Student: The target is a polyhydroxyalkanoic acid system protein from Pseudobdellovibrionaceae, with this sequence: MPKFKFDLQAPLDSATAYNKIKTLLSGENDFKKFDPKVSCNFDDPSKKCNIQGSQFKANLAIQPQDSNSSKIAIEVEVPLALSLFKGKIQEAIEKNLKRIL

The starting design is a 94-residue minibinder: NELRRLRIRRRMRRKFIEVLRLYRANGVPFEEERLEIAAQLVAQSVIRYVEEEEREGEYDYYDYYDYYYEEEEDPEINYLWRKYSRRFDEIILQ

The predicted pose of the binder on its target:
Amino acid sequence: MPKFKFDLQAPLDSATAYNKIKTLLSGENDFKKFDPKVSCNFDDPSKKCNIQGSQFKANLAIQPQDSNSSKIAIEVEVPLALSLFKGKIQEAIEKNLKRIL
Amino acid sequence: NELRRLRIRRRMRRKFIEVLRLYRANGVPFEEERLEIAAQLVAQSVIRYVEEEEREGEYDYYDYYDYYYEEEEDPEINYLWRKYSRRFDEIILQ
């Protein structure tokens, strides 16, 4: 499955950003609308989220940048058919994350 | 309305054809189960992005140009589009 990576800057410390992202992923979200069988796994000590659906995978790693900012490293794996939509997928992820960060 | 359905169908055709070209370029065989999955993924993705455009009031500039530019397609690819077109039509109506 093709992979693509991007990151986001958040004006939040890593613990705060991670908790907001975990809350978003634990509730109703766009991944669950797209694939009701999606599962999310959280590794709180490392501030990593693993999202696994039937047709896609995503990994988020929340890394401290400054005392008041974080970098969210995002890796997405999609079927080849969906690789033509990677720009729209990235845009949708960025839009949803920026709403809560 | 019928213009919206035709626009969605045309985007689905274009994207499905792009997937078939991508598979050919990567040596991926046109296996029936794979093409069924690809058709479903394309249809779901096109509908999602059209609905997002409608909510935000944005238009896909390229849909207008596609109306004025009809592309010739490889006969095998045209056959595969026709073979799977009912699946796209059913999704558009539902």

How does it sit on the target?

Tutor: It has no placement that can be trusted. All structures and binding outcomes here are computed predictions, and none comes from an assay. Each step makes a swap in the binder and is compared with the baseline, the best design so far.

Student: The first swap is S45M, in the binder's second helix, where the serine has no reliable contacts to describe. Is binding impaired by it?

Tutor: Not at all; predicted binding is greatly enhanced, and this becomes the baseline. The binder now settles into place, with M45 against the target's F34, L82 and F85. A long, flexible, nonpolar side chain probably fills a hydrophobic patch that small, polar serine cannot.

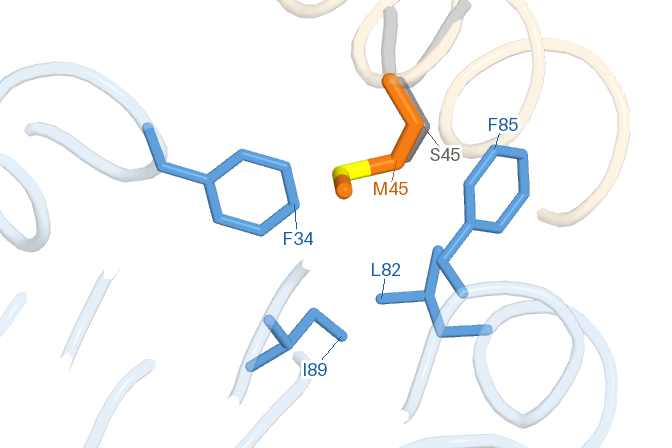
S45M near target F34, L82, F85 and I89, with the old side chain gray, the new one orange and target residues blue. Dashes in these pictures mark polar contacts in a single prediction; only those that persist from model to model count as bonds in the text.

Student: One turn back along that helix, L41 rests against the target's Q55, P79 and L82. Say whether L41V raises binding.

Tutor: It doesn't; it lowers predicted binding sharply, and the binder can no longer be placed with confidence. Valine is shorter and branches next to the backbone, so it probably cannot reach across those residues. L41 stays.

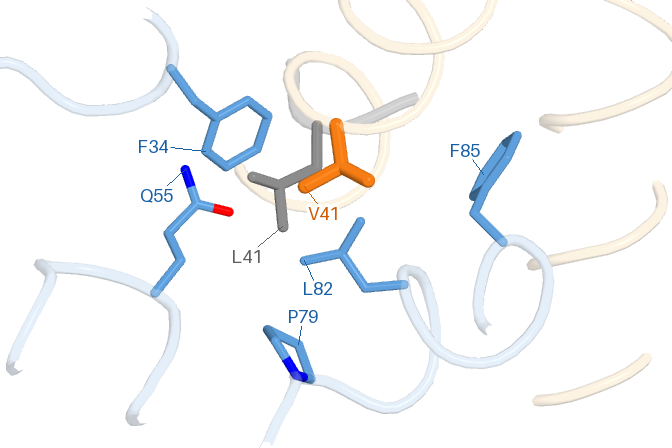
L41V, with target F34, Q55, P79, L82 and F85.

Student: Also in the second helix, R48 lies against the target's F34. Will the target be bound less tightly after R48Y?

Tutor: No, more tightly, by prediction, so Y48 joins the baseline. It touches the target's D30 and hydrogen-bonds to it, while the binder's Q44 gains a hydrogen bond to the backbone of target F34. The rigid ring, with its hydroxyl tip, may seat this stretch of helix better than flexible arginine.

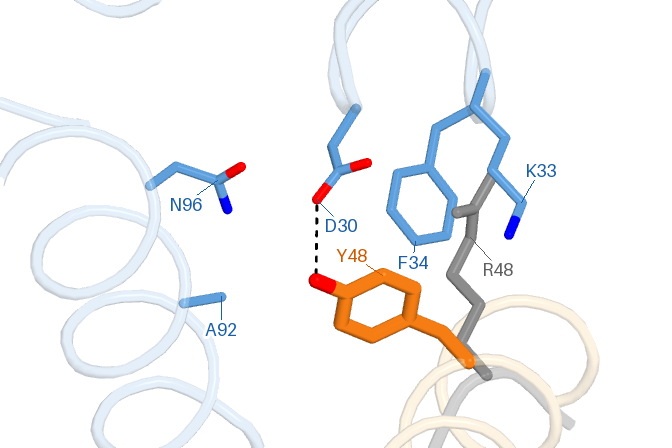
R48Y, with target D30, K33, F34, A92 and N96.

Student: Back to the leucine that meets target Q55, P79 and L82. How would you rate L41I for binding?

Tutor: Harmful, most likely, going by the prediction. I41 touches target A81 and L82 but gives up Q55 and P79. The binder also loses the Q44 hydrogen bond and a contact between M45 and target I89. Isoleucine matches leucine in size, so the position of the branch seems to matter. Leucine is kept.

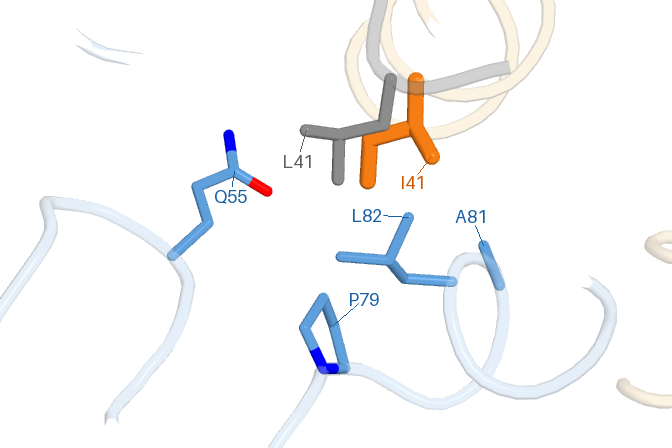
L41I, with target Q55, P79, A81 and L82.

Student: L41H replaces that same leucine with a ring. Is binding impaired?

Tutor: Yes, it is predicted to be severely impaired, and no dependable placement remains. Flat, polar histidine is probably a poor match for the nonpolar surface of target P79 and L82. The baseline stands.

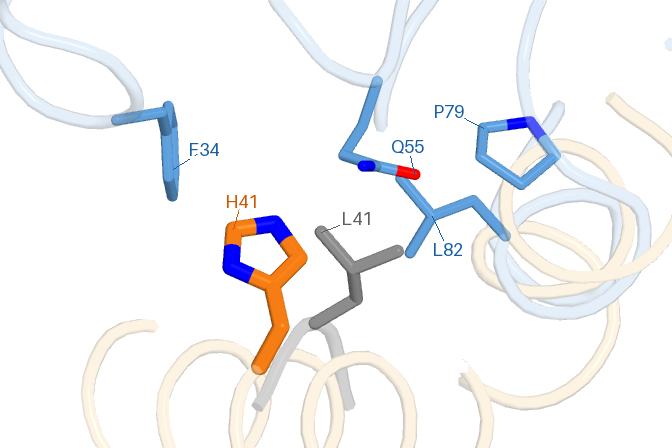
L41H laid onto the earlier design's pose, with target F34, Q55, P79 and L82.

Student: A38, earlier in the binder's second helix, just grazes the target's A81. Say whether A38E raises binding.

Tutor: It doesn't; computed binding falls steeply, and the binder loses its defined position. A light contact can still mean a tight space: glutamate probably brings bulk and a charge that needs water into a close, nonpolar junction. Alanine stays.

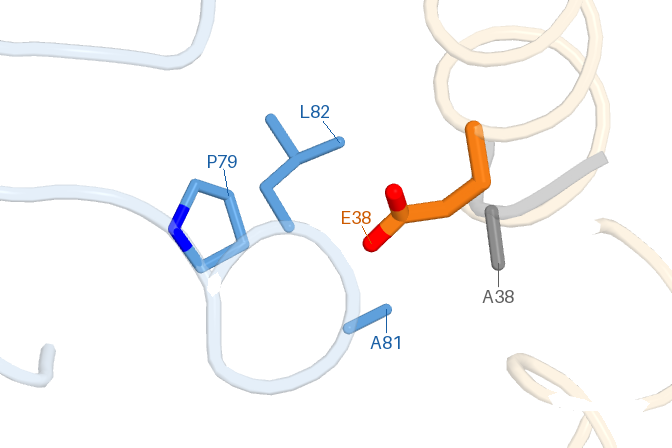
A38E, with target P79, A81 and L82.

Student: In the binder's first helix, E18 only brushes the target's L84. Will the target be bound less tightly after E18R?

Tutor: No, about equally tightly in the prediction, so the baseline keeps E18. Arginine also just brushes that leucine, although the binder's L22 loses contact with it. Tolerance of a reversed charge suggests that this side chain faces mostly solvent.

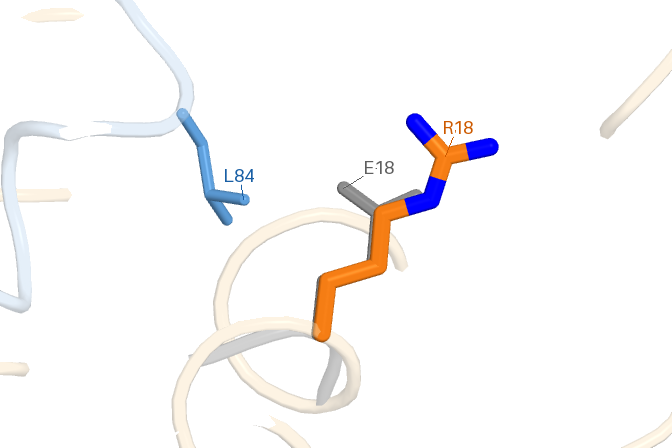
E18R, with target L84.

Student: V46, in the second helix, sits against the target's F85. Rate V46Y as a change to binding.

Tutor: Most likely very harmful; the predicted loss is large. Y46 still meets target F85, but the binder's Y49 loses its own contact with that ring and its hydrogen bonds to the backbone of target K88 and I89. The added bulk may wedge the surfaces apart, and V46 is retained.

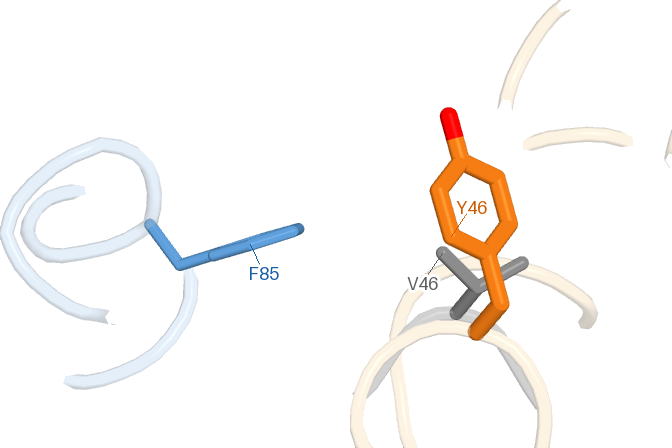
V46Y, with target F85.

Student: A turn away, the binder's V42 makes only glancing contact with target F85. Is binding impaired by V42L?

Tutor: Yes, modelled binding is impaired, so valine stays. Leucine makes fuller contact with target F85, but the binder's Y23 parts from target A81, and Q44 loses its hydrogen bond to target F34. Filling more space here apparently disturbs the fit of both helices.

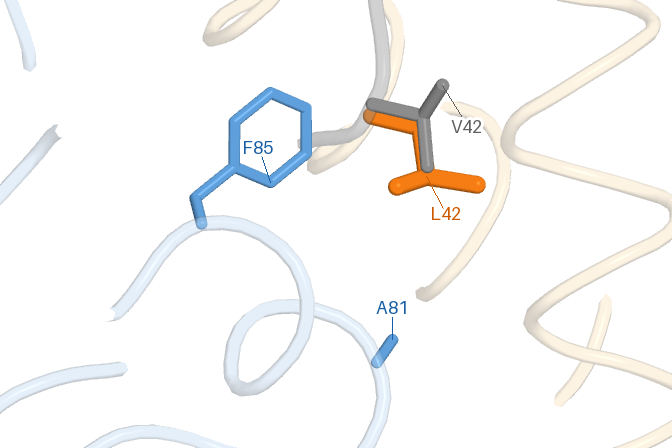
V42L, with target A81 and F85.

Student: The baseline's Y48 touches target D30 and hydrogen-bonds to it. Say whether Y48V raises binding.

Tutor: It doesn't; it is expected to lower it. V48 has no consistent contact with the target, presumably because it is too short to span the gap, and its side chain cannot form a hydrogen bond. Tyrosine remains.

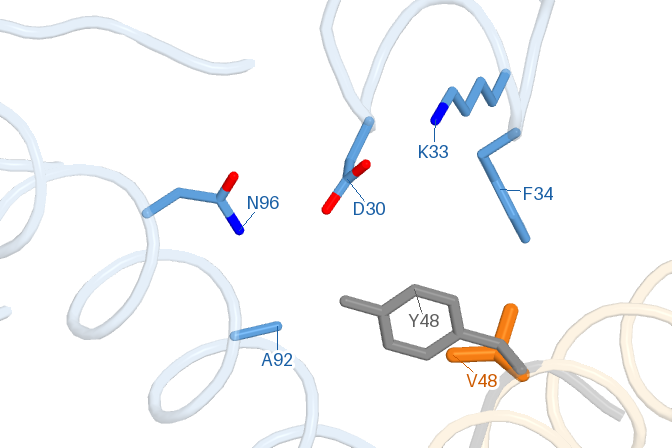
Y48V, with target D30, K33, F34, A92 and N96.

Student: K15, in the binder's first helix, leans on the target's F85. Will the target be bound less tightly after K15Y?

Tutor: No, the predicted hold is about the same, and K15 is kept. Tyrosine reaches target L84 as well as F85, yet the extra contact brings no clear benefit. Perhaps the hydrocarbon stem of lysine already supplies what this spot needs.

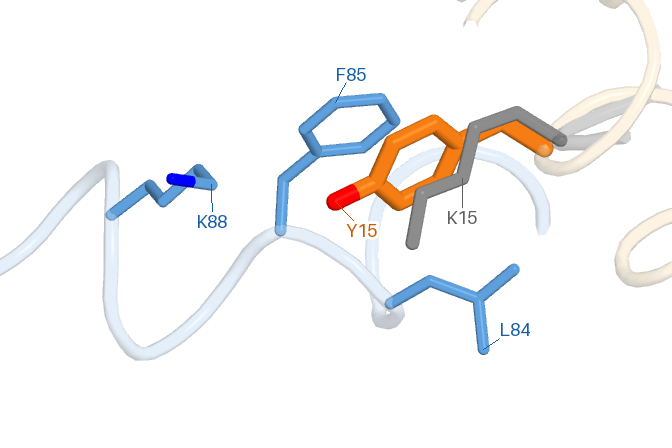
K15Y, with target L84, F85 and K88.

Student: Further along that helix, Y23 covers the target's L80 and A81. How does Y23M rate?

Tutor: Very harmful to predicted binding, so Y23 stays. Methionine only skims target L80 and no longer meets A81. The broad, stiff ring probably offers a surface that a thin, flexible chain cannot, however hydrophobic it is.

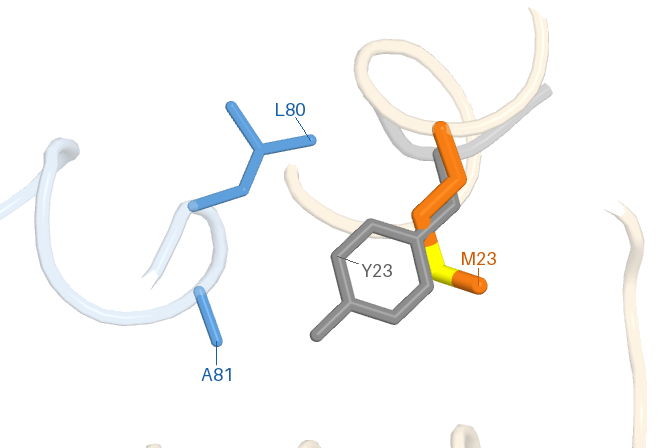
Y23M, with target L80 and A81.

Student: Between those binder positions, V19 nestles against target A81 and L84. Is binding impaired by V19L?

Tutor: Yes, impaired, according to the prediction. Leucine keeps both contacts, but the binder's Y23 loses target A81, its L41 loses target P79, and its Q44 hydrogen bond disappears. The longer side chain may prop the binder away from the target. The baseline is unchanged.

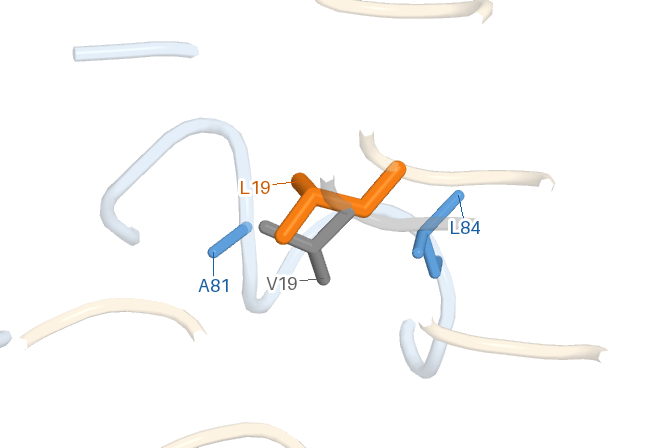
V19L, with target A81 and L84.

Student: In the second helix, the binder's Y49 lies against target F85 and K88 and hydrogen-bonds to the backbone of K88 and I89. Say whether Y49R raises binding.

Tutor: It doesn't; computed binding drops, and the swap is set aside. Arginine still touches target K88, but brings positive charge close to it and lacks the F85 contact and the hydrogen bonds. The binder's M45 and Y48 also lose their packing with target I89 and D30, respectively. Repulsion and lost nonpolar contact probably both contribute.

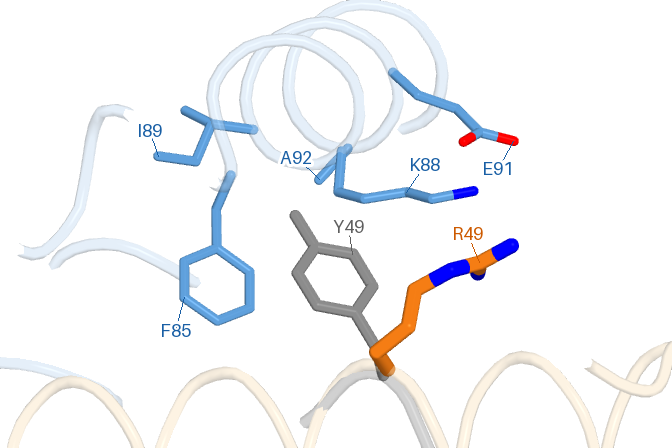
Y49R, with target F85, K88, I89, E91 and A92.

Student: Return to the binder's V19, beside target A81 and L84. Will the target be bound less tightly after V19I?

Tutor: Yes, less tightly, as modelled. I19 meets the same residues, but the binder's Y23 again loses target A81. Since leucine does this too, even one extra carbon seems more than the site comfortably holds. Valine stays.

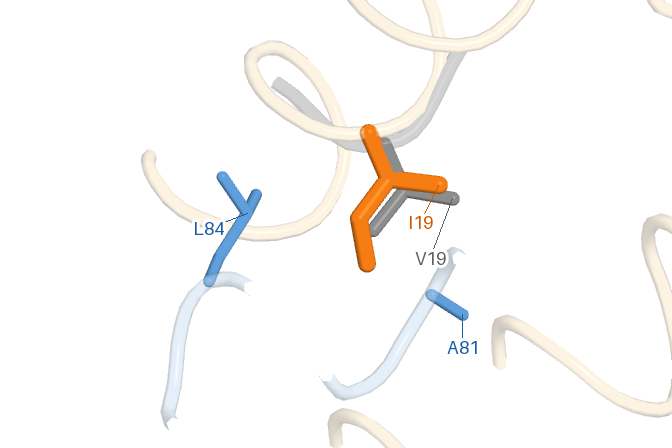
V19I, with target A81 and L84.

Student: The binder's Y49 still has its contacts with target F85 and K88 and its hydrogen bonds to the target's backbone. Rate Y49I.

Tutor: Beneficial, most likely: predicted binding improves, and I49 enters the baseline. It keeps contact with target F85 and K88 without those hydrogen bonds, so they appear dispensable. The contacts alone don't explain the gain. A compact nonpolar side chain may fit more easily than tyrosine while avoiding arginine's charge.

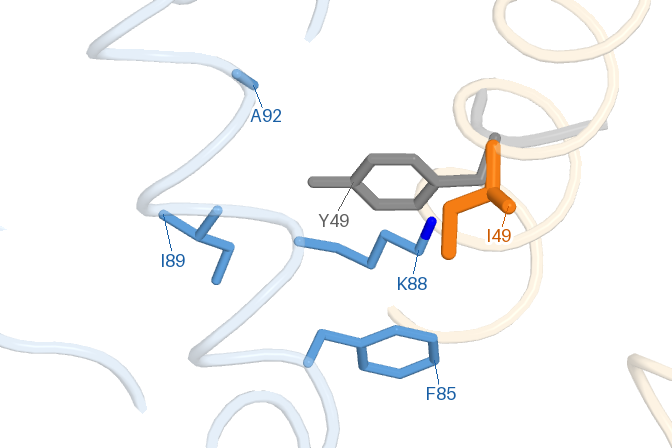
Y49I, with target F85, K88, I89 and A92.

Student: Further along the second helix, E56 forms a salt bridge with the target's K95. Is binding impaired by E56D?

Tutor: No, it is predicted to be roughly preserved, and E56 stays. Aspartate makes the same salt bridge, probably because the flexible lysine can adjust to a shorter partner.

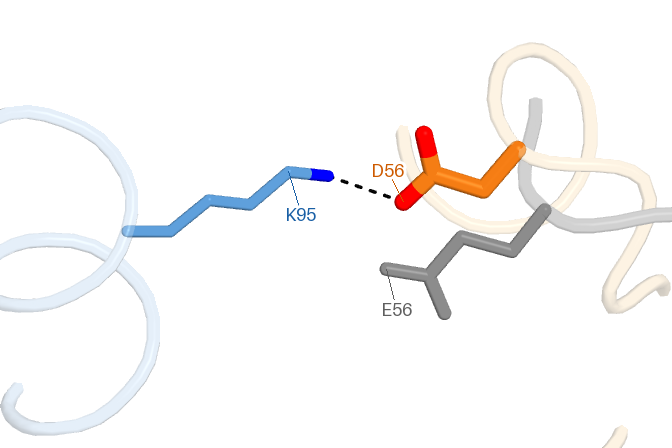
E56D, with target K95.

Student: Which design is best overall?

Tutor: The one carrying S45M, R48Y and Y49I, which has a confidently modelled interface and is predicted to bind far better than the start: NELRRLRIRRRMRRKFIEVLRLYRANGVPFEEERLEIAAQLVAQMVIYIVEEEEREGEYDYYDYYDYYYEEEEDPEINYLWRKYSRRFDEIILQ

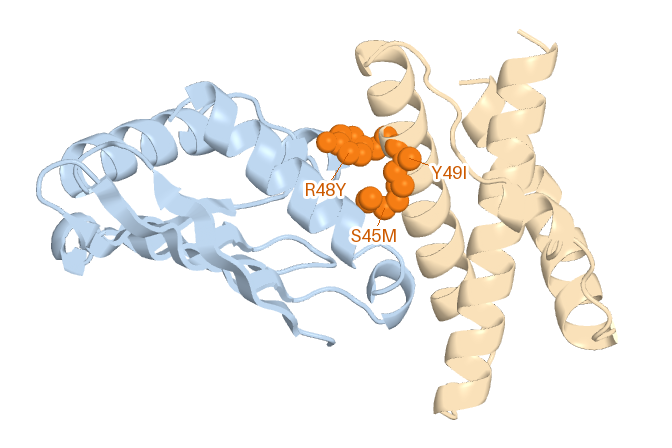
The whole final complex, with the target pale blue, the binder pale orange and the side chains that differ from the start as orange spheres.

Student: So what does this target want from a binder?

Tutor: The predictions favor a close nonpolar fit around the target's F34 and its stretch from P79 to I89. The binder's second helix supplies the core. It calls for a long hydrophobic side chain at 45, where methionine reaches target F34, L82, F85 and I89, along with leucine's particular shape at 41 and a compact nonpolar residue at 49. On the first helix, the favored pairing is an aromatic ring at 23, over target L80 and A81, with a small valine at 19.

At the binder's position 48, tyrosine is preferred to arginine or valine. In the final design it rests against target A92, so its earlier hydrogen bond to D30 may not be essential. Binder positions 15, 18 and 56 tolerate the swaps tried, with either acid at 56 pairing with target K95.

The predictions argue against extra bulk at binder positions 19, 42 and 46, a larger charged residue at 38, a polar ring at 41 and positive charge at 49. They favor side chains that fit their own site while leaving their neighbors' contacts intact.